# Substitutions in a minibinder against shufflon protein C

The target is shufflon protein C from Escherichia coli.

Target sequence: VGQCQSGTWGAPKIQFTTQTYNIAKNTRNLRLGVHAYCSWTYLNGSPFGGFQQVYSDQNNVWYVSNYAWGNYESGGTISVTCLNLPGAGV

Starting minibinder: SKKFIEKYKKKFKKITKIIEEILDDLDEDDAKAVLKILKKKQFYGKIAVKAYNEVGDDPDLKEKIKKIINNMVEEFEDLEKALKKWKKNN

This is the structural model for those sequences.
């Protein structure tokens, strides 16, 4: 199926690229930058041995936390994969 | 308990269906970028549900896994919103 290059017909071309960050254990509210969307996509360590939260603010700036629960020592690094728009930062 | 997992599965199925319909309407390269994230999150969603069901009678750990599962639903909801936003803008 061909794409329409000049009109409003056809599939939209958002032109996402991807970028992956490796996030150390005991990371809190690390700024990843402006992205279209981010999510953690890999967990190294025991299953869910800590808390991972990936979130954005109203300016599409994304952040990540990766830390162990209380005195629980399991958990490890995670990877966060982001969808970038054309010309977006790293 | 069992009611929490059924609620999660219902939400996850609904959001996944919406995302898949959006992917069918995207340019192939954009869909591929999203699928890189979606497939990883679906894999970890299954693992989280399995962990929740298998944790037994440890209510503290069960509550922590429940929080992780809720955060994963939020991540899927955010993906749906991001795709709708950026598709509309392009």
């Amino acid at each position: 199926v061909g794409q329409c290059q000049s009109g409003t017909w056809g599939a939209p071309k958002i032109q996402f690229t991807t970028q992956t960050y490796n996030i150390a254990k005991n990371t809190r509210n690390l700024r990843l930058g402006v992205h279209a969307y981010c999510s953690w996509t890999y967990l190294n360590g025991s299953p869910f041995g800590g808390f991972q939260q990936v979130y954005s603010d109203q300016n599409n700036v994304w952040y990540v936390s990766n830390y162990a629960w209380g005195n629980y020592e399991s958990g490890g690094t995670i990877s966060v994969t982001c969808l970038n728009l054309p010309g977006a930062g790293v | 308990s069992k009611k929490f997992i059924e609620k999660y599965k219902k939400k996850f199925k609904k959001i996944t269906k919406i995302i898949e319909e959006i992917l069918d309407d995207l340019d192939e390269d954009d869909a591929k970028a999203v699928l890189k994230i979606l497939k990883k999150k679906q894999f970890y969603g299954k693992i989280a549900v399995k962990a929740y069901n298998e944790v037994g009678d440890d209510p503290d750990l069960k509550e922590k896994i429940k929080k992780i599962i809720n955060n994963m639903v939020e991540e899927f909801e955010d993906l749906e919103k991001a795709l709708k936003k950026w598709k509309k803008n392009n």

All structures and binding effects described here are computed predictions, not laboratory measurements.

## Round 1: Leu79Ser

Leu79Ser, in the binder's third helix, is predicted to be strongly deleterious. Leucine rests against target Tyr37, whereas the serine variant cannot be placed reliably on the target. A small polar side chain probably fails to cover the aromatic ring. The starting design remains the running best.

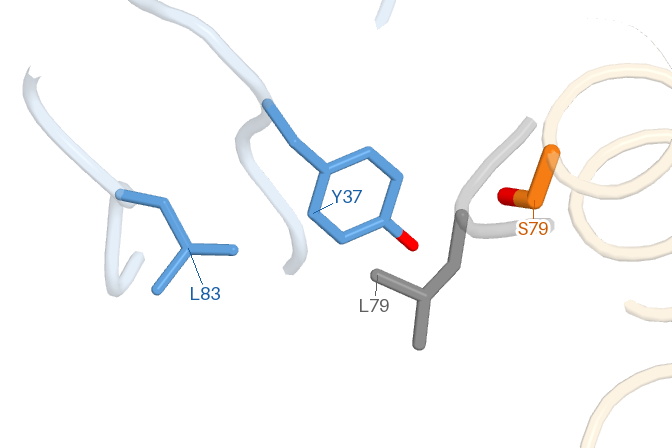
Leu79Ser laid onto the earlier pose near target Tyr37 and Leu83, with the old side chain gray, the new one orange and target residues blue. Throughout, dashed lines are the polar contacts of just the one model drawn; the text counts only contacts that most of the models share.

## Round 2: Leu79Ala

With Leu79Ala, predicted affinity is far lower, and the substitution is dropped. Again no dependable binding arrangement emerges. Alanine is nonpolar but short, so serine's hydroxyl is unlikely to be the whole problem: reaching target Tyr37 seems to take leucine's bulk.

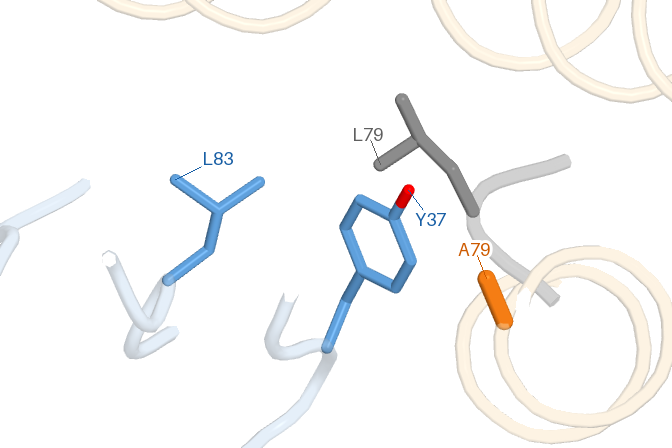
Leu79Ala beside target Tyr37 and Leu83.

## Round 3: Asp25Met and Tyr44Asp

Under Asp25Met and Tyr44Asp together, the modelled interface deteriorates severely, leaving the binder's placement uncertain. Asp25, in the first helix, has no consistent target contact. Tyr44, in the second, lies against target Trp40, Tyr42 and Leu43 and hydrogen-bonds to the Leu43 backbone. Putting a charge on that hydrophobic patch is the likelier cause, though the pairing prevents a firm assignment. Neither is kept.

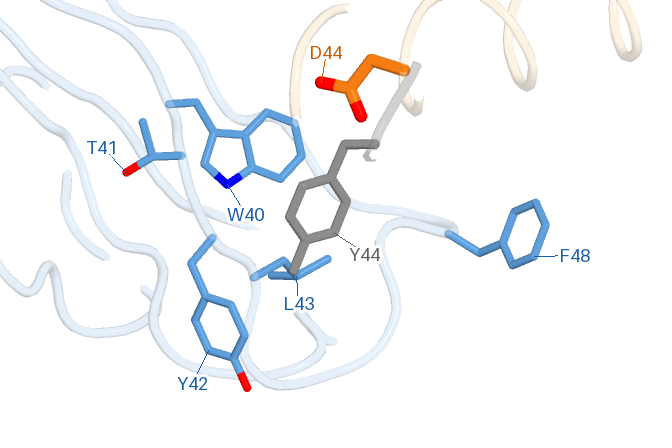
Tyr44Asp among target Trp40, Tyr42 and Leu43.

## Round 4: Asp27Asn

Predicted affinity is lower with Asp27Asn, which is discarded. In the loop after the binder's first helix, aspartate only grazes target Lys13, while asparagine sits against target Gln15. Some contacts appear elsewhere, but binder Lys36 loses its hydrogen bond to target Thr18. Removing a negative charge near Lys13 may contribute to the decline.

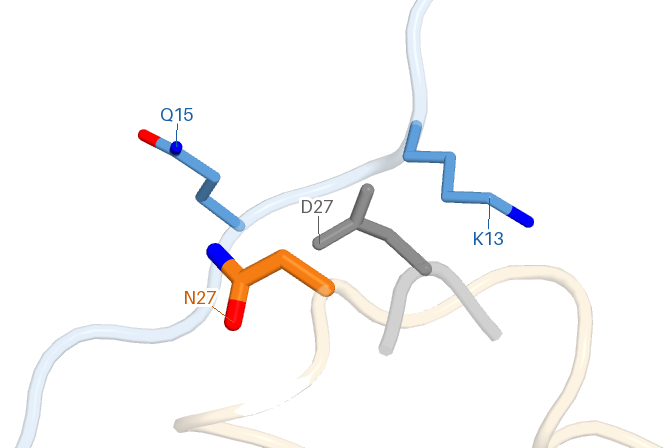
Asp27Asn near target Lys13 and Gln15, with the old binder laid onto the new pose.

## Round 5: Asp78Lys

The modelled interface deteriorates with Asp78Lys, so the third helix keeps its aspartate. Lysine preserves the contact with target Tyr37 and extends to target Trp62, but binder Lys36 again loses its bond to target Thr18. The local contacts do not explain why the charge reversal fares worse.

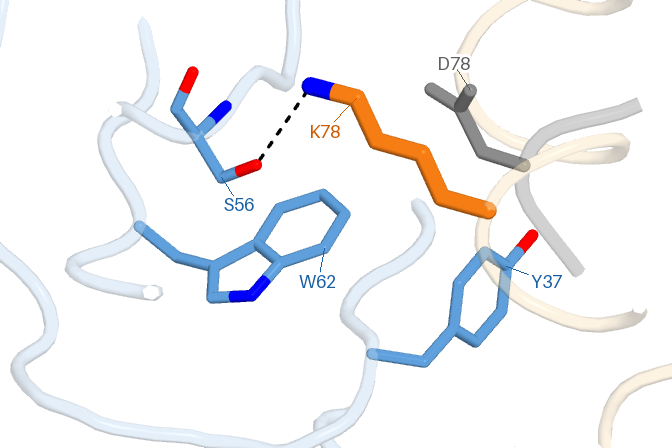
Asp78Lys with target Tyr37 and Trp62.

## Round 6: Leu79Lys

Leu79Lys gives a much lower predicted affinity and no trustworthy docking, and is rejected. Lysine is long enough to replace leucine against target Tyr37, but it is unbranched and charged. Alongside serine and alanine, it suggests that this position needs both size and hydrophobicity.

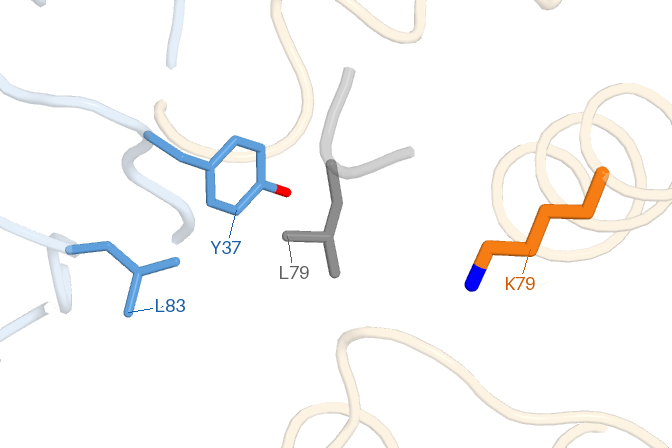
Leu79Lys laid onto the earlier pose, beside target Tyr37 and Leu83.

## Round 7: Lys64Met and Glu75Val

Lys64Met and Glu75Val, both in the third helix, are jointly predicted to be neutral and are not adopted. Methionine retains lysine's contact with target Trp69 and adds target Tyr72. Valine keeps the backbone hydrogen bond to target Tyr37 but cannot make glutamate's bond to target Trp40. A gain may offset a loss, or both may matter little.

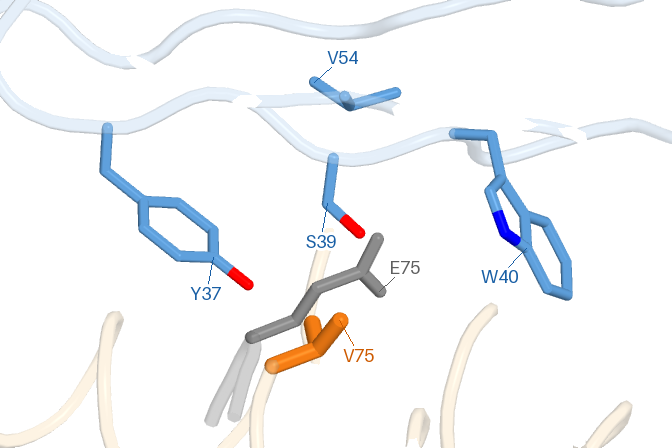
Glu75Val near target Tyr37, Ser39 and Trp40.

## Round 8: Ala48Pro and Leu79Gly

Combining Ala48Pro with Leu79Gly is predicted to be highly deleterious, and neither goes forward. The model finds no convincing position for the binder. Ala48, in the second helix, normally meets target Phe48, and proline may kink that helix. Glycine removes the side chain facing target Tyr37, which earlier rounds suggest could be damaging enough by itself.

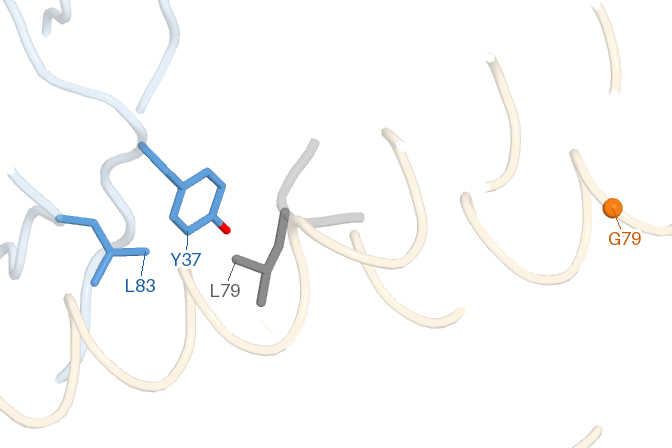
Leu79Gly laid onto the earlier pose, next to target Tyr37 and Leu83.

## Round 9: Ile68Gln

The modelled interface improves with Ile68Gln, which becomes the running best. Isoleucine, in the third helix, makes nonpolar contact with target Phe48 and Trp69. Glutamine instead hydrogen-bonds to target Gln52 and to the backbone of target Pro47 and Gly50. Elsewhere, binder Ile65 meets target Phe48, and binder Asn71 bonds to the target's Gln52 backbone.

Despite its aromatic residues, this target loop offers polar backbone groups. An amide, which both donates and accepts hydrogen bonds, probably satisfies them as isoleucine cannot.

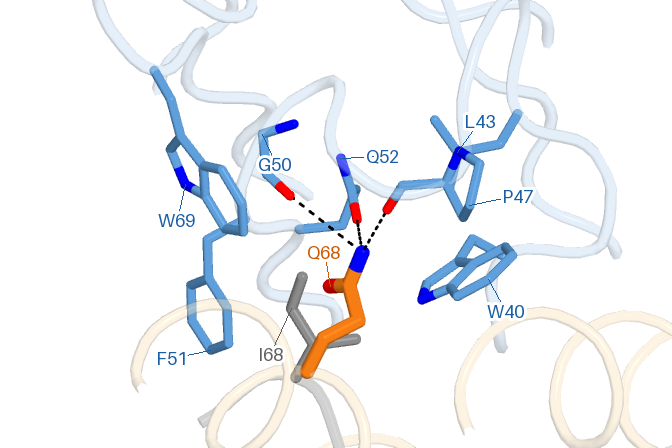
Ile68Gln with target Pro47, Gly50, Gln52 and Trp69.

## Round 10: Lys85Leu

Predicted affinity is essentially unchanged by Lys85Leu, and the running best stands. Near the end of the third helix, either side chain merely brushes target Ala88, so added hydrophobicity probably finds little to bury.

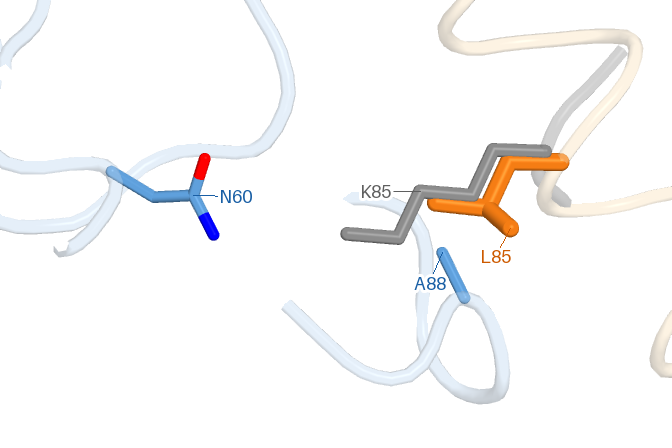
Lys85Leu near target Asn60 and Ala88.

## Round 11: Trp86Asn

Trp86Asn is predicted to be neutral and is not retained. Tryptophan, late in the third helix, covers target Phe16, Leu85, Gly87 and Ala88 and bonds to the backbone of target Pro86. Asparagine touches just target Ile14 and Leu85. Binder Leu26 and Asp30 also form contacts with Ile14, a rearrangement that may compensate. An extensively connected side chain can still be replaceable.

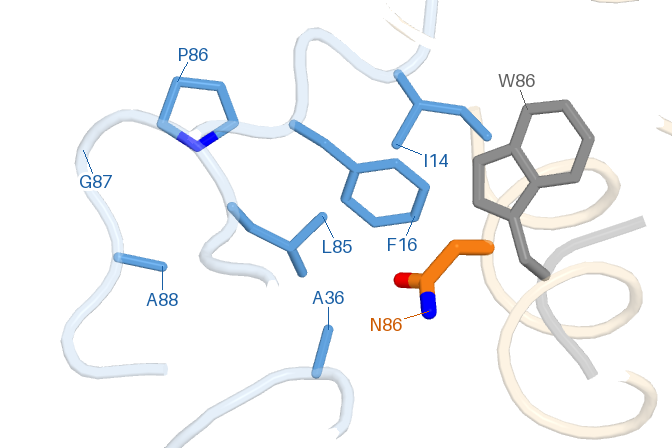
Trp86Asn among target Ile14, Phe16, Leu85 and Pro86.

## Round 12: Tyr44Trp

With Tyr44Trp the modelled interface holds about level, so tyrosine stays. Tryptophan lies against the same target Trp40, Tyr42 and Leu43, while the hydrogen bond moves from the target's Leu43 backbone to that of Thr41. The patch appears to accept either aromatic side chain that can donate a hydrogen bond.

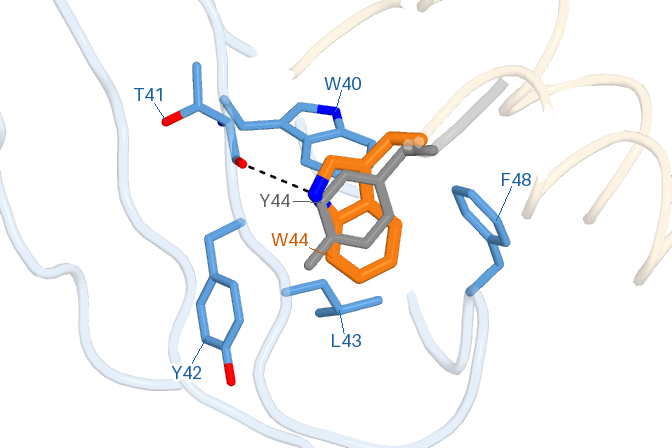
Tyr44Trp against target Trp40, Thr41, Tyr42 and Leu43.

## Round 13: Ala33Phe

Ala33Phe, in the second helix, is predicted to be deleterious and is set aside. Alanine only skims target Phe16, Thr18 and Leu83, whereas phenylalanine presses against Phe16 and Thr18. Among other shifts, binder Asp27 loses its hydrogen bond to target Gln15, and binder Trp86 its bond to the target's Pro86 backbone. The ring may be too large to fit without displacing its neighbours.

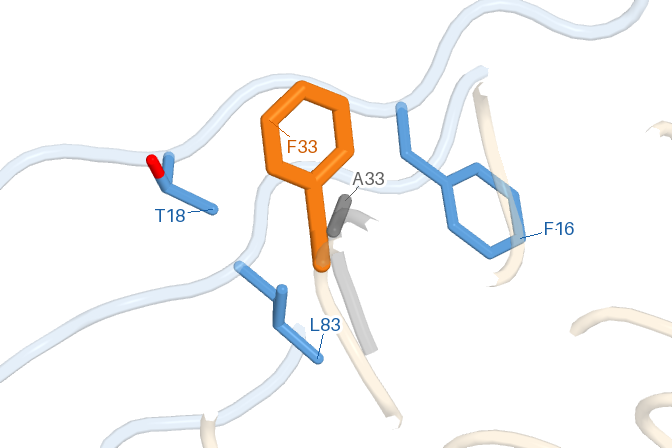
Ala33Phe facing target Phe16, Thr18 and Leu83.

## Round 14: Met72Ile and Asn90Gln

Predicted affinity is higher with Met72Ile and Asn90Gln, and both join Ile68Gln in the running best. In the third helix, isoleucine takes over methionine's contact with target Trp40. At the binder's C-terminus, glutamine loses asparagine's hydrogen bond to the target's Gly87 backbone and makes only glancing contact.

Binder Asn71 trades its bond to the target's Gln52 backbone for one to Trp40, and binder Glu75 settles against Trp40 and bonds to its backbone. A closer fit around this tryptophan may explain the gain, but neither substitution can be credited alone.

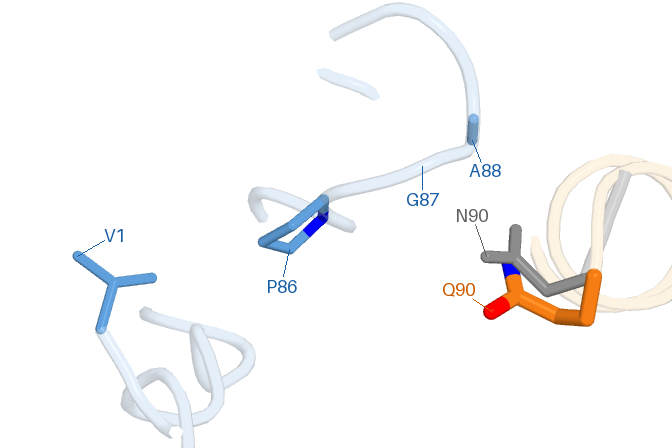
Asn90Gln near target Pro86, Gly87 and Ala88.

## Round 15: Val34Met

The modelled interface deteriorates sharply with Val34Met, which is left behind. In the second helix, methionine keeps valine's contact with target Phe16 and also reaches target Leu83. However, binder Asp27 and Asp30 lose their salt bridges to target Lys13, and Asp27 its hydrogen bond to target Gln15. The longer side chain may crowd this region.

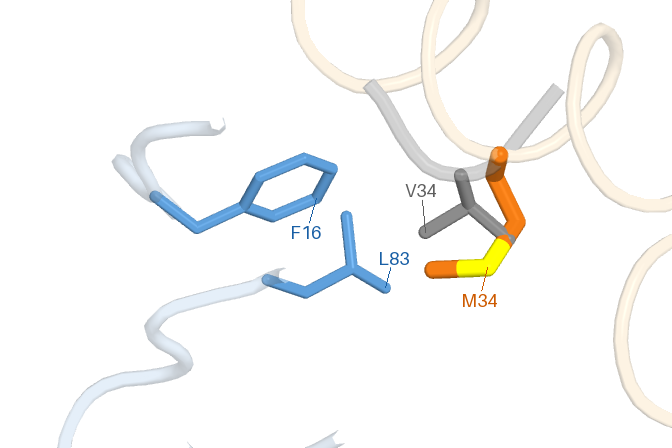
Val34Met against target Phe16 and Leu83.

## Round 16: Asp27Glu

Asp27Glu is predicted to be neutral, leaving the running best in place. Aspartate forms a salt bridge with target Lys13 and a hydrogen bond with target Gln15, while glutamate makes no lasting target contact. Binder Asp30 also loses its bridge to Lys13.

These losses are tolerated here, so they probably do not explain Val34Met by themselves. Since asparagine fares worse in an earlier design, negative charge at position 27 may matter more than exact pairing.

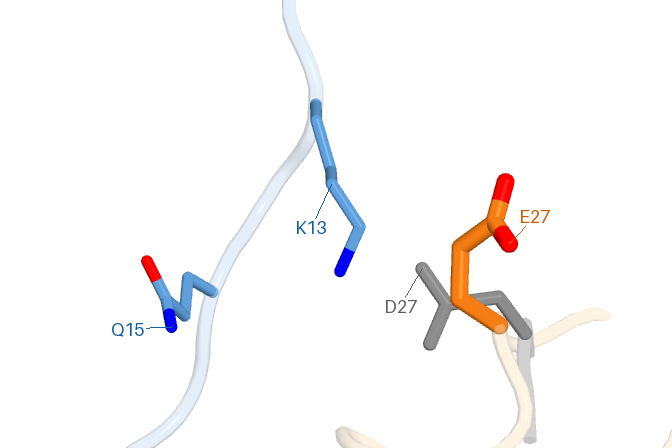
Asp27Glu near target Lys13 and Gln15.

## The final design

The best design overall carries Ile68Gln, Met72Ile and Asn90Gln. Its predicted affinity is far higher than that of the starting design, and its interface is modelled with confidence.

Final sequence: SKKFIEKYKKKFKKITKIIEEILDDLDEDDAKAVLKILKKKQFYGKIAVKAYNEVGDDPDLKEKIKKQINNIVEEFEDLEKALKKWKKNQ

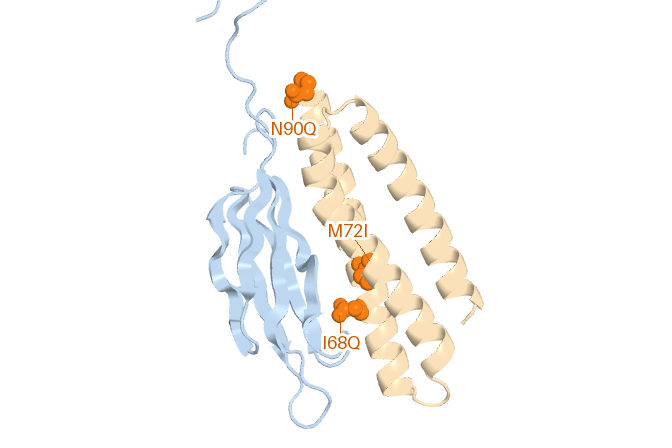
The final complex, with the target pale blue, the binder pale orange and side chains that differ from the start as orange spheres.

## What this target wants from a binder

The predictions favor nonpolar coverage of the target's aromatic residues by the binder's second and third helices. The clearest requirement is a bulky hydrophobic side chain at binder position 79, against target Tyr37. Around target Trp40, the favored design has an aromatic residue at 44 and isoleucine at 72, with hydrogen bonds from Lys41, Asn71 and Glu75. Binder Ala48 and Ile65 meet target Phe48, although their individual contributions are untested.

Polar groups are favored where the target offers partners: glutamine at binder position 68 for the target's Pro47 backbone and Gln52, and an acidic residue at 27 near target Lys13. Binder positions 85 and 86 appear more forgiving.

The predictions argue against small or charged residues at binder position 79, asparagine at 27, lysine at 78 and, less certainly, aspartate at 44. Beside target Phe16, they favor compact residues at binder positions 33 and 34, where the larger side chains tried add contacts yet lower predicted affinity.